The target is a plasmid stabilization protein from Halomonadaceae.

Target sequence: MKVTIEETADASLETCENFLLDKLGLPLDRVEAISLNLIATTVERLSTQPHTYPVCRLALELGIGHYRELLIDGYRIVYRLWPEQEQVSVYLFAHQRQDFKQLLFEYQLMY

Starting minibinder sequence: GLEGLTAAELIARLRSLKEAFSGLSPAEKQANFREALRTSRVLARKVLNAPESEVEAVKREIGAGPSPMAPVFVAIFSREYRKAKRRQAAAQ

Predicted starting complex, target first:
């Protein structure tokens, strides 16, 4: 299945990188390695097994039933299946220490 | 160096790195990523003032073909392009 990293996901990953740099004090080369590994792992898993991960429970509690979530090393990756296009759209990368509901509002994913 | 390559040559280099990725050891994957970042930074500078349609075409060319890693390499370029655009805006 084709995986697309949407602009919201790209922007949110940059926010995750800044969080790692500024709040956790990690060196830039380590932050870049984490970020690229996160994208690569997401793409590898969702290109082969996009249906195996659960509906995003936090989004469902807000009334939004079409998001699924993949959890990798303390990150939540929000994605949607588009079966008619044989496509997976990745919309958000979020660190567990971030406010998930606020991120959905910020990136206009509340619907 | 990479600075002497055309945009087309840099795109071809990113495509080559993308196609090679799956056969690499973990250490080689890290080196591949570092080279993709370096190549993408140069490419982003070369297309910095191009129309949006040209930049979208660059993304399509980087991602073309059957590799499941296409979105990763498109994302590497897109992020370096956006960082370069922010630096340009801040300097004005």
């Amino acid at each position: 299945m084709k995986v697309t990293i949407e602009e919201t996901a790209d922007a949110s990953l940059e926010t995750c990188e800044n969080f790692l740099l500024d709040k956790l004090g990690l060196p830039l080369d380590r932050v870049e390695a984490i970020s690229l590994n996160l994208i690569a792992t997401t793409v590898e898993r969702l290109s082969t097994q996009p249906h195996t991960y659960p509906v995003c429970r936090l989004a469902l509690e807000l009334g939004i039933g079409h998001y699924r979530e993949l959890l990798i090393d303390g990150y939540r990756i929000v994605y949607r299946l588009w079966p008619e296009q044989e496509q997976v759209s990745v919309y958000l990368f979020a660190h567990q220490r971030q406010d998930f509901k606020q991120l959905l509002f910020e990136y206009q994913l509340m619907y | 160096g990479l600075e002497g390559l055309t945009a087309a040559e840099l795109i071809a280099r990113l495509r080559s790195l993308k196609e090679a990725f799956s056969g690499l050891s973990p250490a080689e994957k890290q080196a591949n990523f570092r080279e993709a970042l370096r190549t993408s930074r140069v490419l982003a500078r070369k297309v910095l003032n191009a129309p949006e349609s040209e930049v979208e075409a660059v993304k399509r060319e980087i991602g073309a073909g059957p590799s499941p890693m296409a979105p990763v390499f498109v994302a590497i370029f897109s992020r370096e392009y956006r960082k370069a655009k922010r630096r340009q805006a801040a300097a004005q």

All structures and binding outcomes here come from computation rather than measurement.

## Mutant 1: V72S

V72S is predicted to bind more loosely than the starting design, our first reference. On binder helix 4, V72 rests against the target's I39, A40 and V43, whereas the smaller, polar serine only grazes them. Binder M69 also leaves target A40, and binder R79 loses its hydrogen bond to target S35. In this background, poorer coverage of a nonpolar patch probably accounts for the cost, and valine stays.

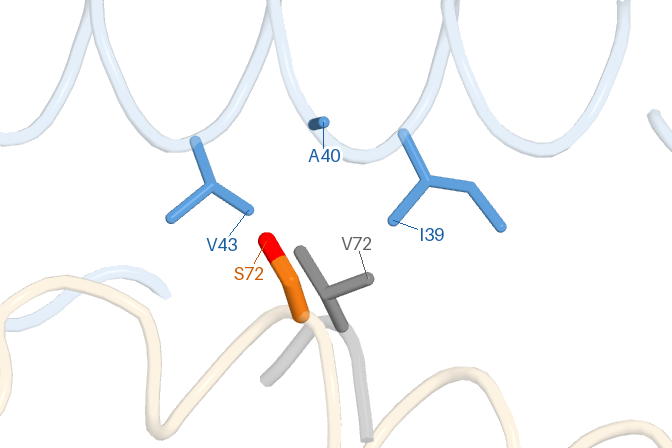
V72S beside target I39, A40 and V43, with the old side chain gray, the new one orange and target residues blue. The close-ups each come from a single predicted structure, whose polar contacts are dashed; the text counts only contacts that most of the models share.

## Mutant 2: P68L+I76V+R79N

The binder carrying P68L+I76V+R79N is predicted to fall far short of the reference. Before the change, loop residue P68 skims target V43 and S47, and I76 lies against target L36. R79 touches target D10, forms a salt bridge with E17 and hydrogen-bonds to S35. The mutant cannot be placed reliably on the target, so its contacts are unknown and no single substitution can be blamed.

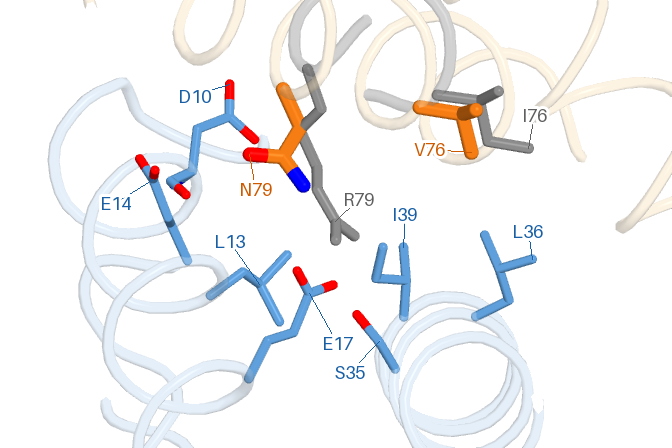
R79N and I76V near target D10, E17, S35 and L36.

## Mutant 3: P71V

Predicted engagement of the target intensifies with P71V. The proline, in binder helix 4, contacts target V3 and V43, while valine keeps only V43. Binder R79 also loses its hydrogen bond to target S35, and binder R82 its salt bridge to target E14. These contacts do not explain the gain. P71V is carried forward in the new reference.

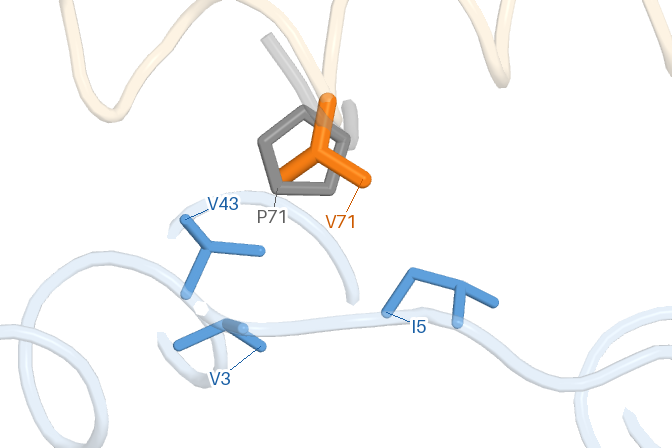
P71V beside target V3, I5 and V43.

## Mutant 4: F21I+I76L+R79S

F21I+I76L+R79S is expected to weaken the complex greatly. In helix 1, F21I gives up a faint contact with target E44, while I76L preserves the packing against target L36. In the current reference, R79 pairs with target D10 and E17, hydrogen-bonds to the D10 backbone and leans on L13; serine scarcely reaches D10. That loss is the likeliest cause, though it is not isolated. New packing of binder R82 and K83 against target D10 and E14 does not compensate.

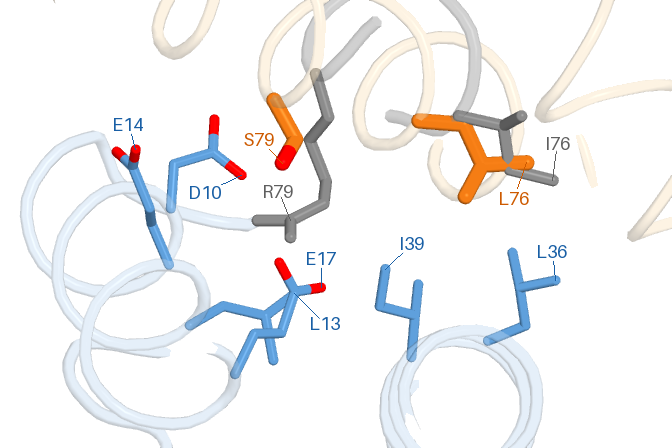
R79S and I76L near target D10, L13, E17 and L36.

## Mutant 5: R41A

For R41A, the computed call is worse. R41, on binder helix 2, forms a salt bridge with target E32, and alanine has neither the reach nor the charge to replace it. Farther away, binder V72 leaves target I39 and binder R79 loses its salt bridge to target D10. The pairing with E32 may therefore help seat the whole binder.

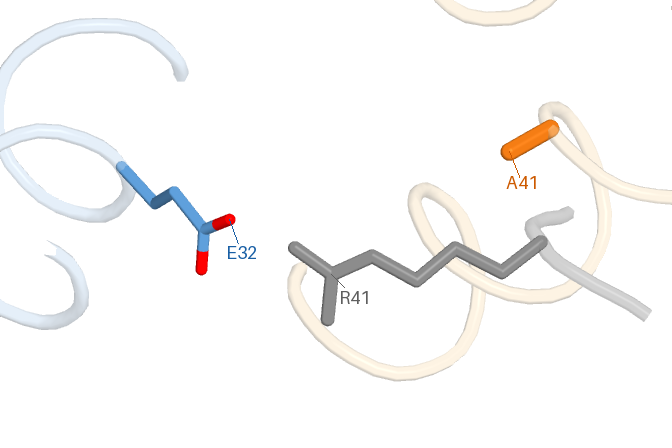
R41A opposite target E32.

## Mutant 6: V71A

V71A is probably indistinguishable from the reference in predicted binding. Alanine meets target V43 as valine does, which suggests that a small nonpolar side chain is enough here. Binder E80 comes close to the like-charged target E32 without an evident net penalty. The reference keeps V71.

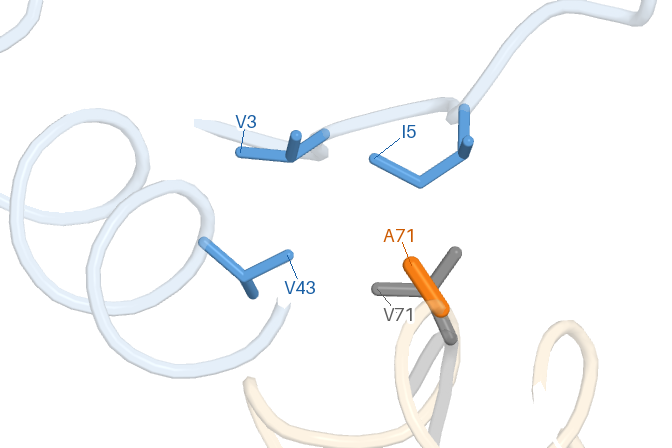
V71A beside target V3, I5 and V43.

## Mutant 7: L37V

With L37V, the binder underperforms the reference in modelled binding. L37 on helix 2 lies against target E32, whereas the shorter valine only brushes target L36. Binder K29 and K83 gain salt bridges to target E44 and E32, but binder E80 approaches that same E32, and binder R79 loses its salt bridge to target D10. Leucine's extra reach seems to matter, and it is retained.

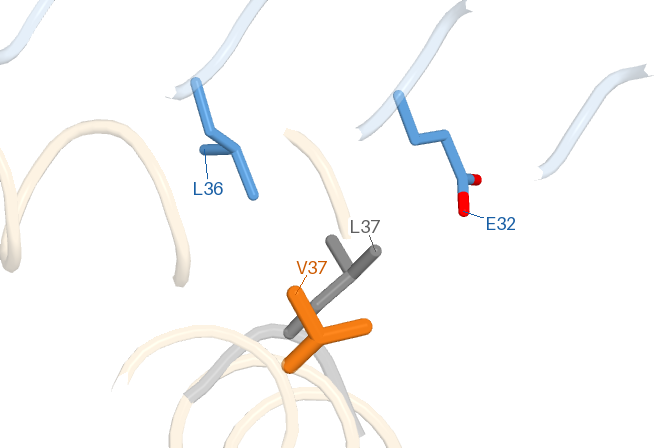
L37V beside target E32 and L36.

## Mutant 8: P68G+R79M+K83R

Predicted engagement wanes with P68G+R79M+K83R. Glycine drops the loop's light contact with target V43, and R83 keeps lysine's salt bridge to target E17 while adding packing against E14. M79 lies against target D10 and I39, but being uncharged it cannot reproduce arginine's salt bridges, and the backbone hydrogen bond goes too. Those lost polar contacts plausibly outweigh the new packing, although the substitutions cannot be separated.

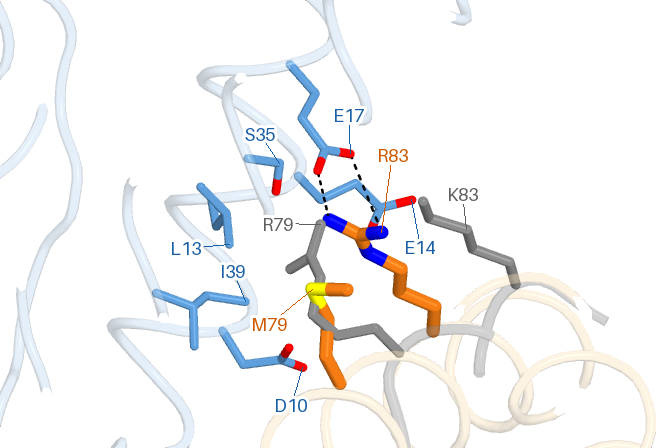
R79M and K83R near target D10, E14, E17 and I39.

## Mutant 9: R79P

R79P is expected to weaken the complex severely, and no dependable bound arrangement emerges. Proline removes the side chain that engages target D10, L13 and E17. It also lacks the backbone NH needed for helical hydrogen bonding, so it may distort binder helix 4 as well.

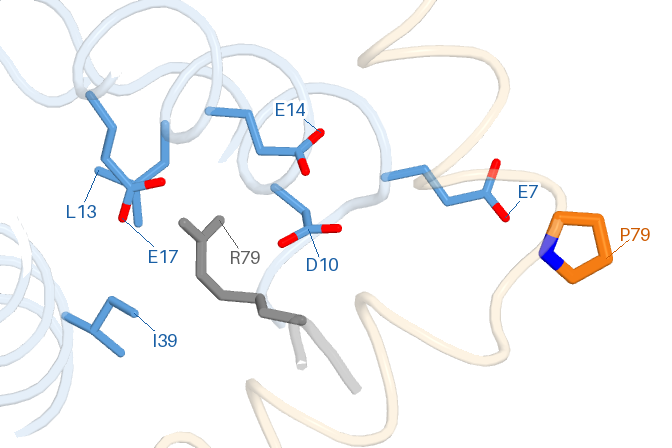
R79P, laid onto the reference's pose, near target D10, L13 and E17.

## Mutant 10: R82K

For R82K, the computed call is better. R82 on binder helix 4 forms a salt bridge with target D10; lysine keeps it and also pairs with target E7. The charge is unchanged, so the gain may reflect how lysine sits between these acidic side chains in this background. R82K joins P71V in the reference.

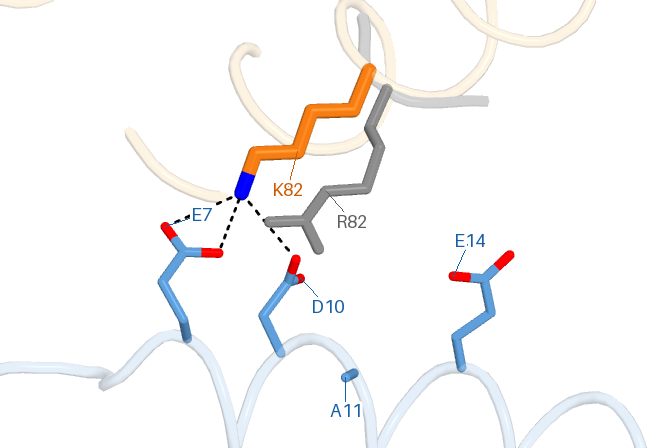
R82K near target E7, D10, A11 and E14.

## Mutant 11: F33L+V72S+K82H

F33L+V72S+K82H is predicted to bind more tightly than the reference. On helix 2, leucine covers target L36 and A40 as phenylalanine does. S72 only grazes the target I39, A40 and V43 that valine presses against, and H82 gives up the salt bridges to target E7 and D10. Meanwhile, binder V71 gains contact with target I5.

V72S alone is unfavorable in the starting design, so either its effect depends on context or its companions outweigh it. The binder may settle a little differently, but the contacts do not establish which substitution helps. All three enter the reference.

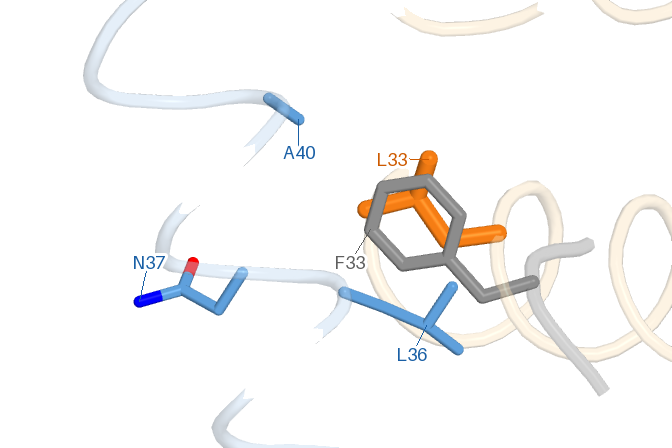
F33L beside target L36, N37 and A40.

## Mutant 12: L33W+R34V+A75M

The binder carrying L33W+R34V+A75M underperforms the reference by a wide predicted margin. W33 still meets target L36 and A40, while V34 loses arginine's faint contacts with target D29 and A33. Where A75 hardly reaches target I5 and I39, methionine presses against them and D10, and binder V71 loses target I5. Added bulk may disturb the fit, but the contacts do not readily explain so large a drop.

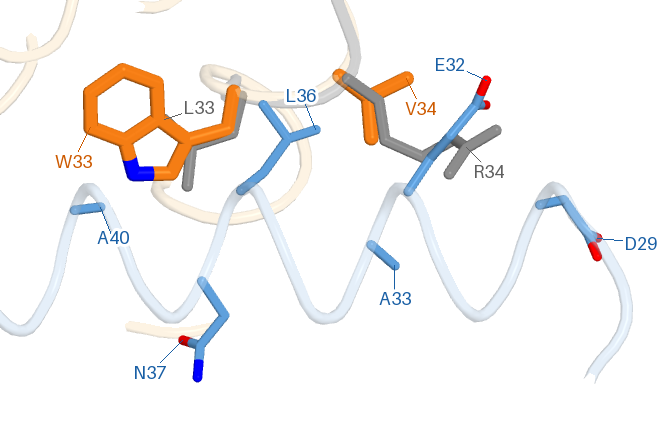
L33W and R34V near target D29, A33, L36 and A40.

## Mutant 13: K29R+R34P+R86L

Predicted engagement falls sharply with K29R+R34P+R86L, and the mutant has no reliable placement. In the reference, binder K29 pairs with target E44, binder R86 pairs with target E14, and binder R34 makes only glancing contacts. K29R preserves a charge, R86L removes one, and R34P puts a proline into helix 2. A disrupted helix and a lost salt bridge are both plausible causes.

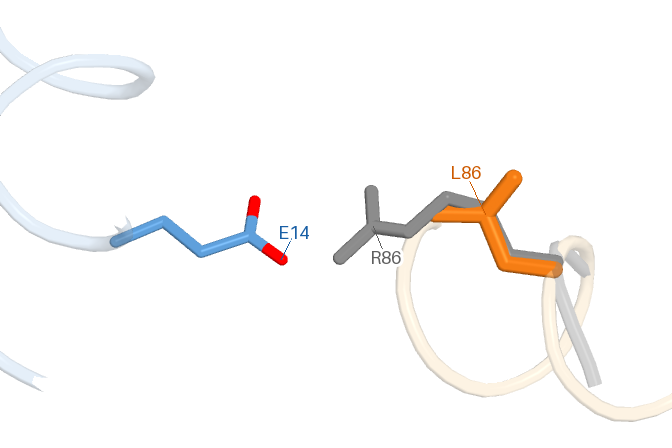
R86L, laid onto the reference's pose, opposite target E14.

## Mutant 14: K83R

K83R is expected to leave the strength of the complex about the same. In this reference, K83 on helix 4 only just reaches target E17, and arginine turns that into a salt bridge. Surface charge pairs often yield little because both partners must shed water, which may be the case here. K83 stays.

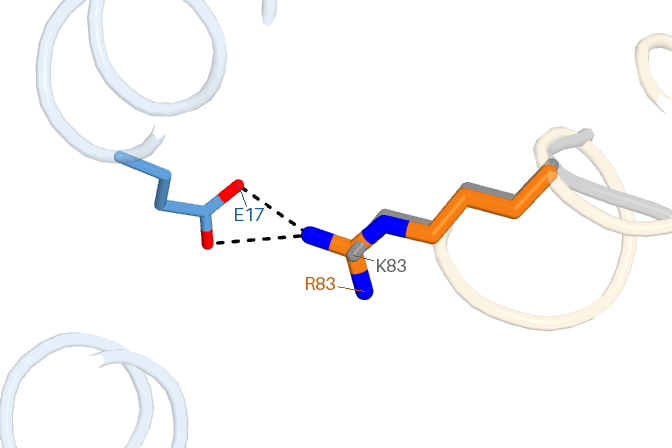
K83R opposite target E17.

## Mutant 15: V71P+S72V+A75F

For V71P+S72V+A75F, the computed call is no clear difference. P71 keeps target V43 but loses I5, V72 restores packing against target I39, A40 and V43, and F75 spreads across target I5, D10, L13 and I39. However, binder F21 leaves target A40 and binder R79 leaves target L13. Gains and losses may cancel, and the reference stands.

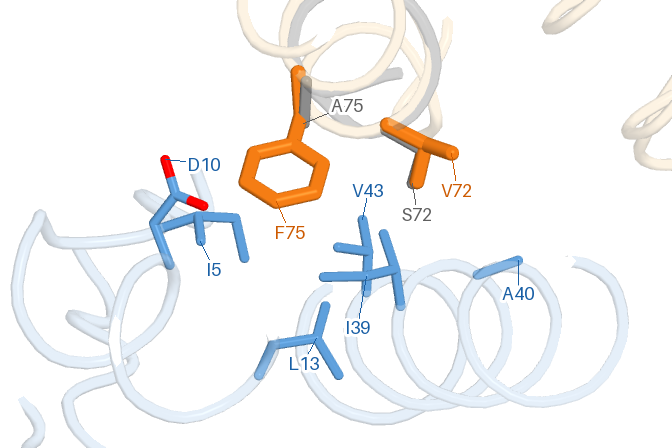
A75F and S72V near target I5, D10, L13, I39, A40 and V43.

## Mutant 16: L33N+R41H+I76R

L33N+R41H+I76R is predicted to bind far more loosely, with no trustworthy model of the complex. Binder L33 and I76 both cover target L36 in the reference, and here they become polar and charged, respectively. Histidine, shorter and mostly neutral, is also a poor stand-in for R41 opposite target E32. Any of these changes could contribute.

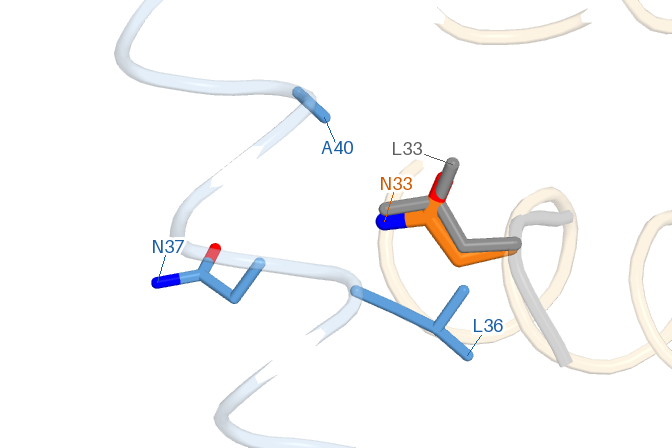
L33N beside target L36, N37 and A40.

## Mutant 17: R79W

With R79W, the binder falls far below the reference in modelled binding. Tryptophan touches target D10, L13, E17, S35 and I39, but makes neither arginine's salt bridges nor its backbone hydrogen bond. Binder R86 and R87 gain salt bridges to target D10 and E14, while binder F21 and L33 leave target A40 and binder K29 loses target E44. The bulky ring appears to shift the binder, and broad contact seems no substitute for matching charge.

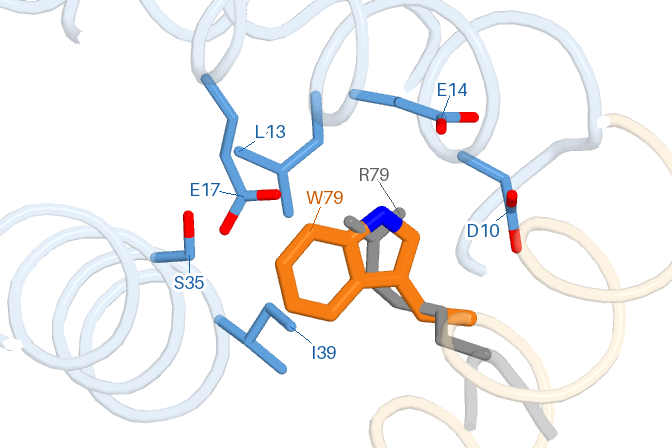
R79W among target D10, L13, E17, S35 and I39.

## The resulting design

The best design is mutant 11, which differs from the start by F33L+P71V+V72S+R82H. It is predicted to bind far better than the start, and its interface is modelled with confidence.

Final sequence: GLEGLTAAELIARLRSLKEAFSGLSPAEKQANLREALRTSRVLARKVLNAPESEVEAVKREIGAGPSPMAVSFVAIFSREYHKAKRRQAAAQ

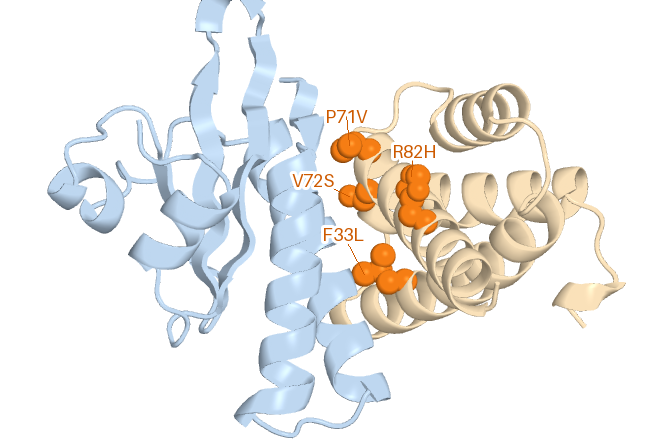
The final complex, with the target pale blue, the binder pale orange and side chains that differ from the start as orange spheres.

## What this target wants

The predictions favor nonpolar side chains over the target's hydrophobic patch. Binder F21, L33, L37, M69 and I76 together cover target L36 and A40, and binder V71 meets target I5 and V43. Leucine is preferred to valine at binder position 37, while valine or alanine serves at 71. Serine at 72 is unfavorable alone in the starting design but tolerated in the final combination.

Around that patch, the predictions favor positive charges facing the target's acidic residues. Arginine at binder position 79, engaging target D10, L13 and E17, has the strongest support, since every mutant that replaces it fares worse. Binder R41 opposite target E32 also matters. Binder K29 and R86 pair with target E44 and E14, though neither is tested alone, and binder positions 82 and 83 are more permissive.

The predictions argue against trading R79 for bulk or shortening the side chains at binder positions 37 and 41. With less certainty, because the substitutions come in groups, they also argue against proline at binder position 34 and against polar or charged side chains at binder positions 33 and 76, over target L36.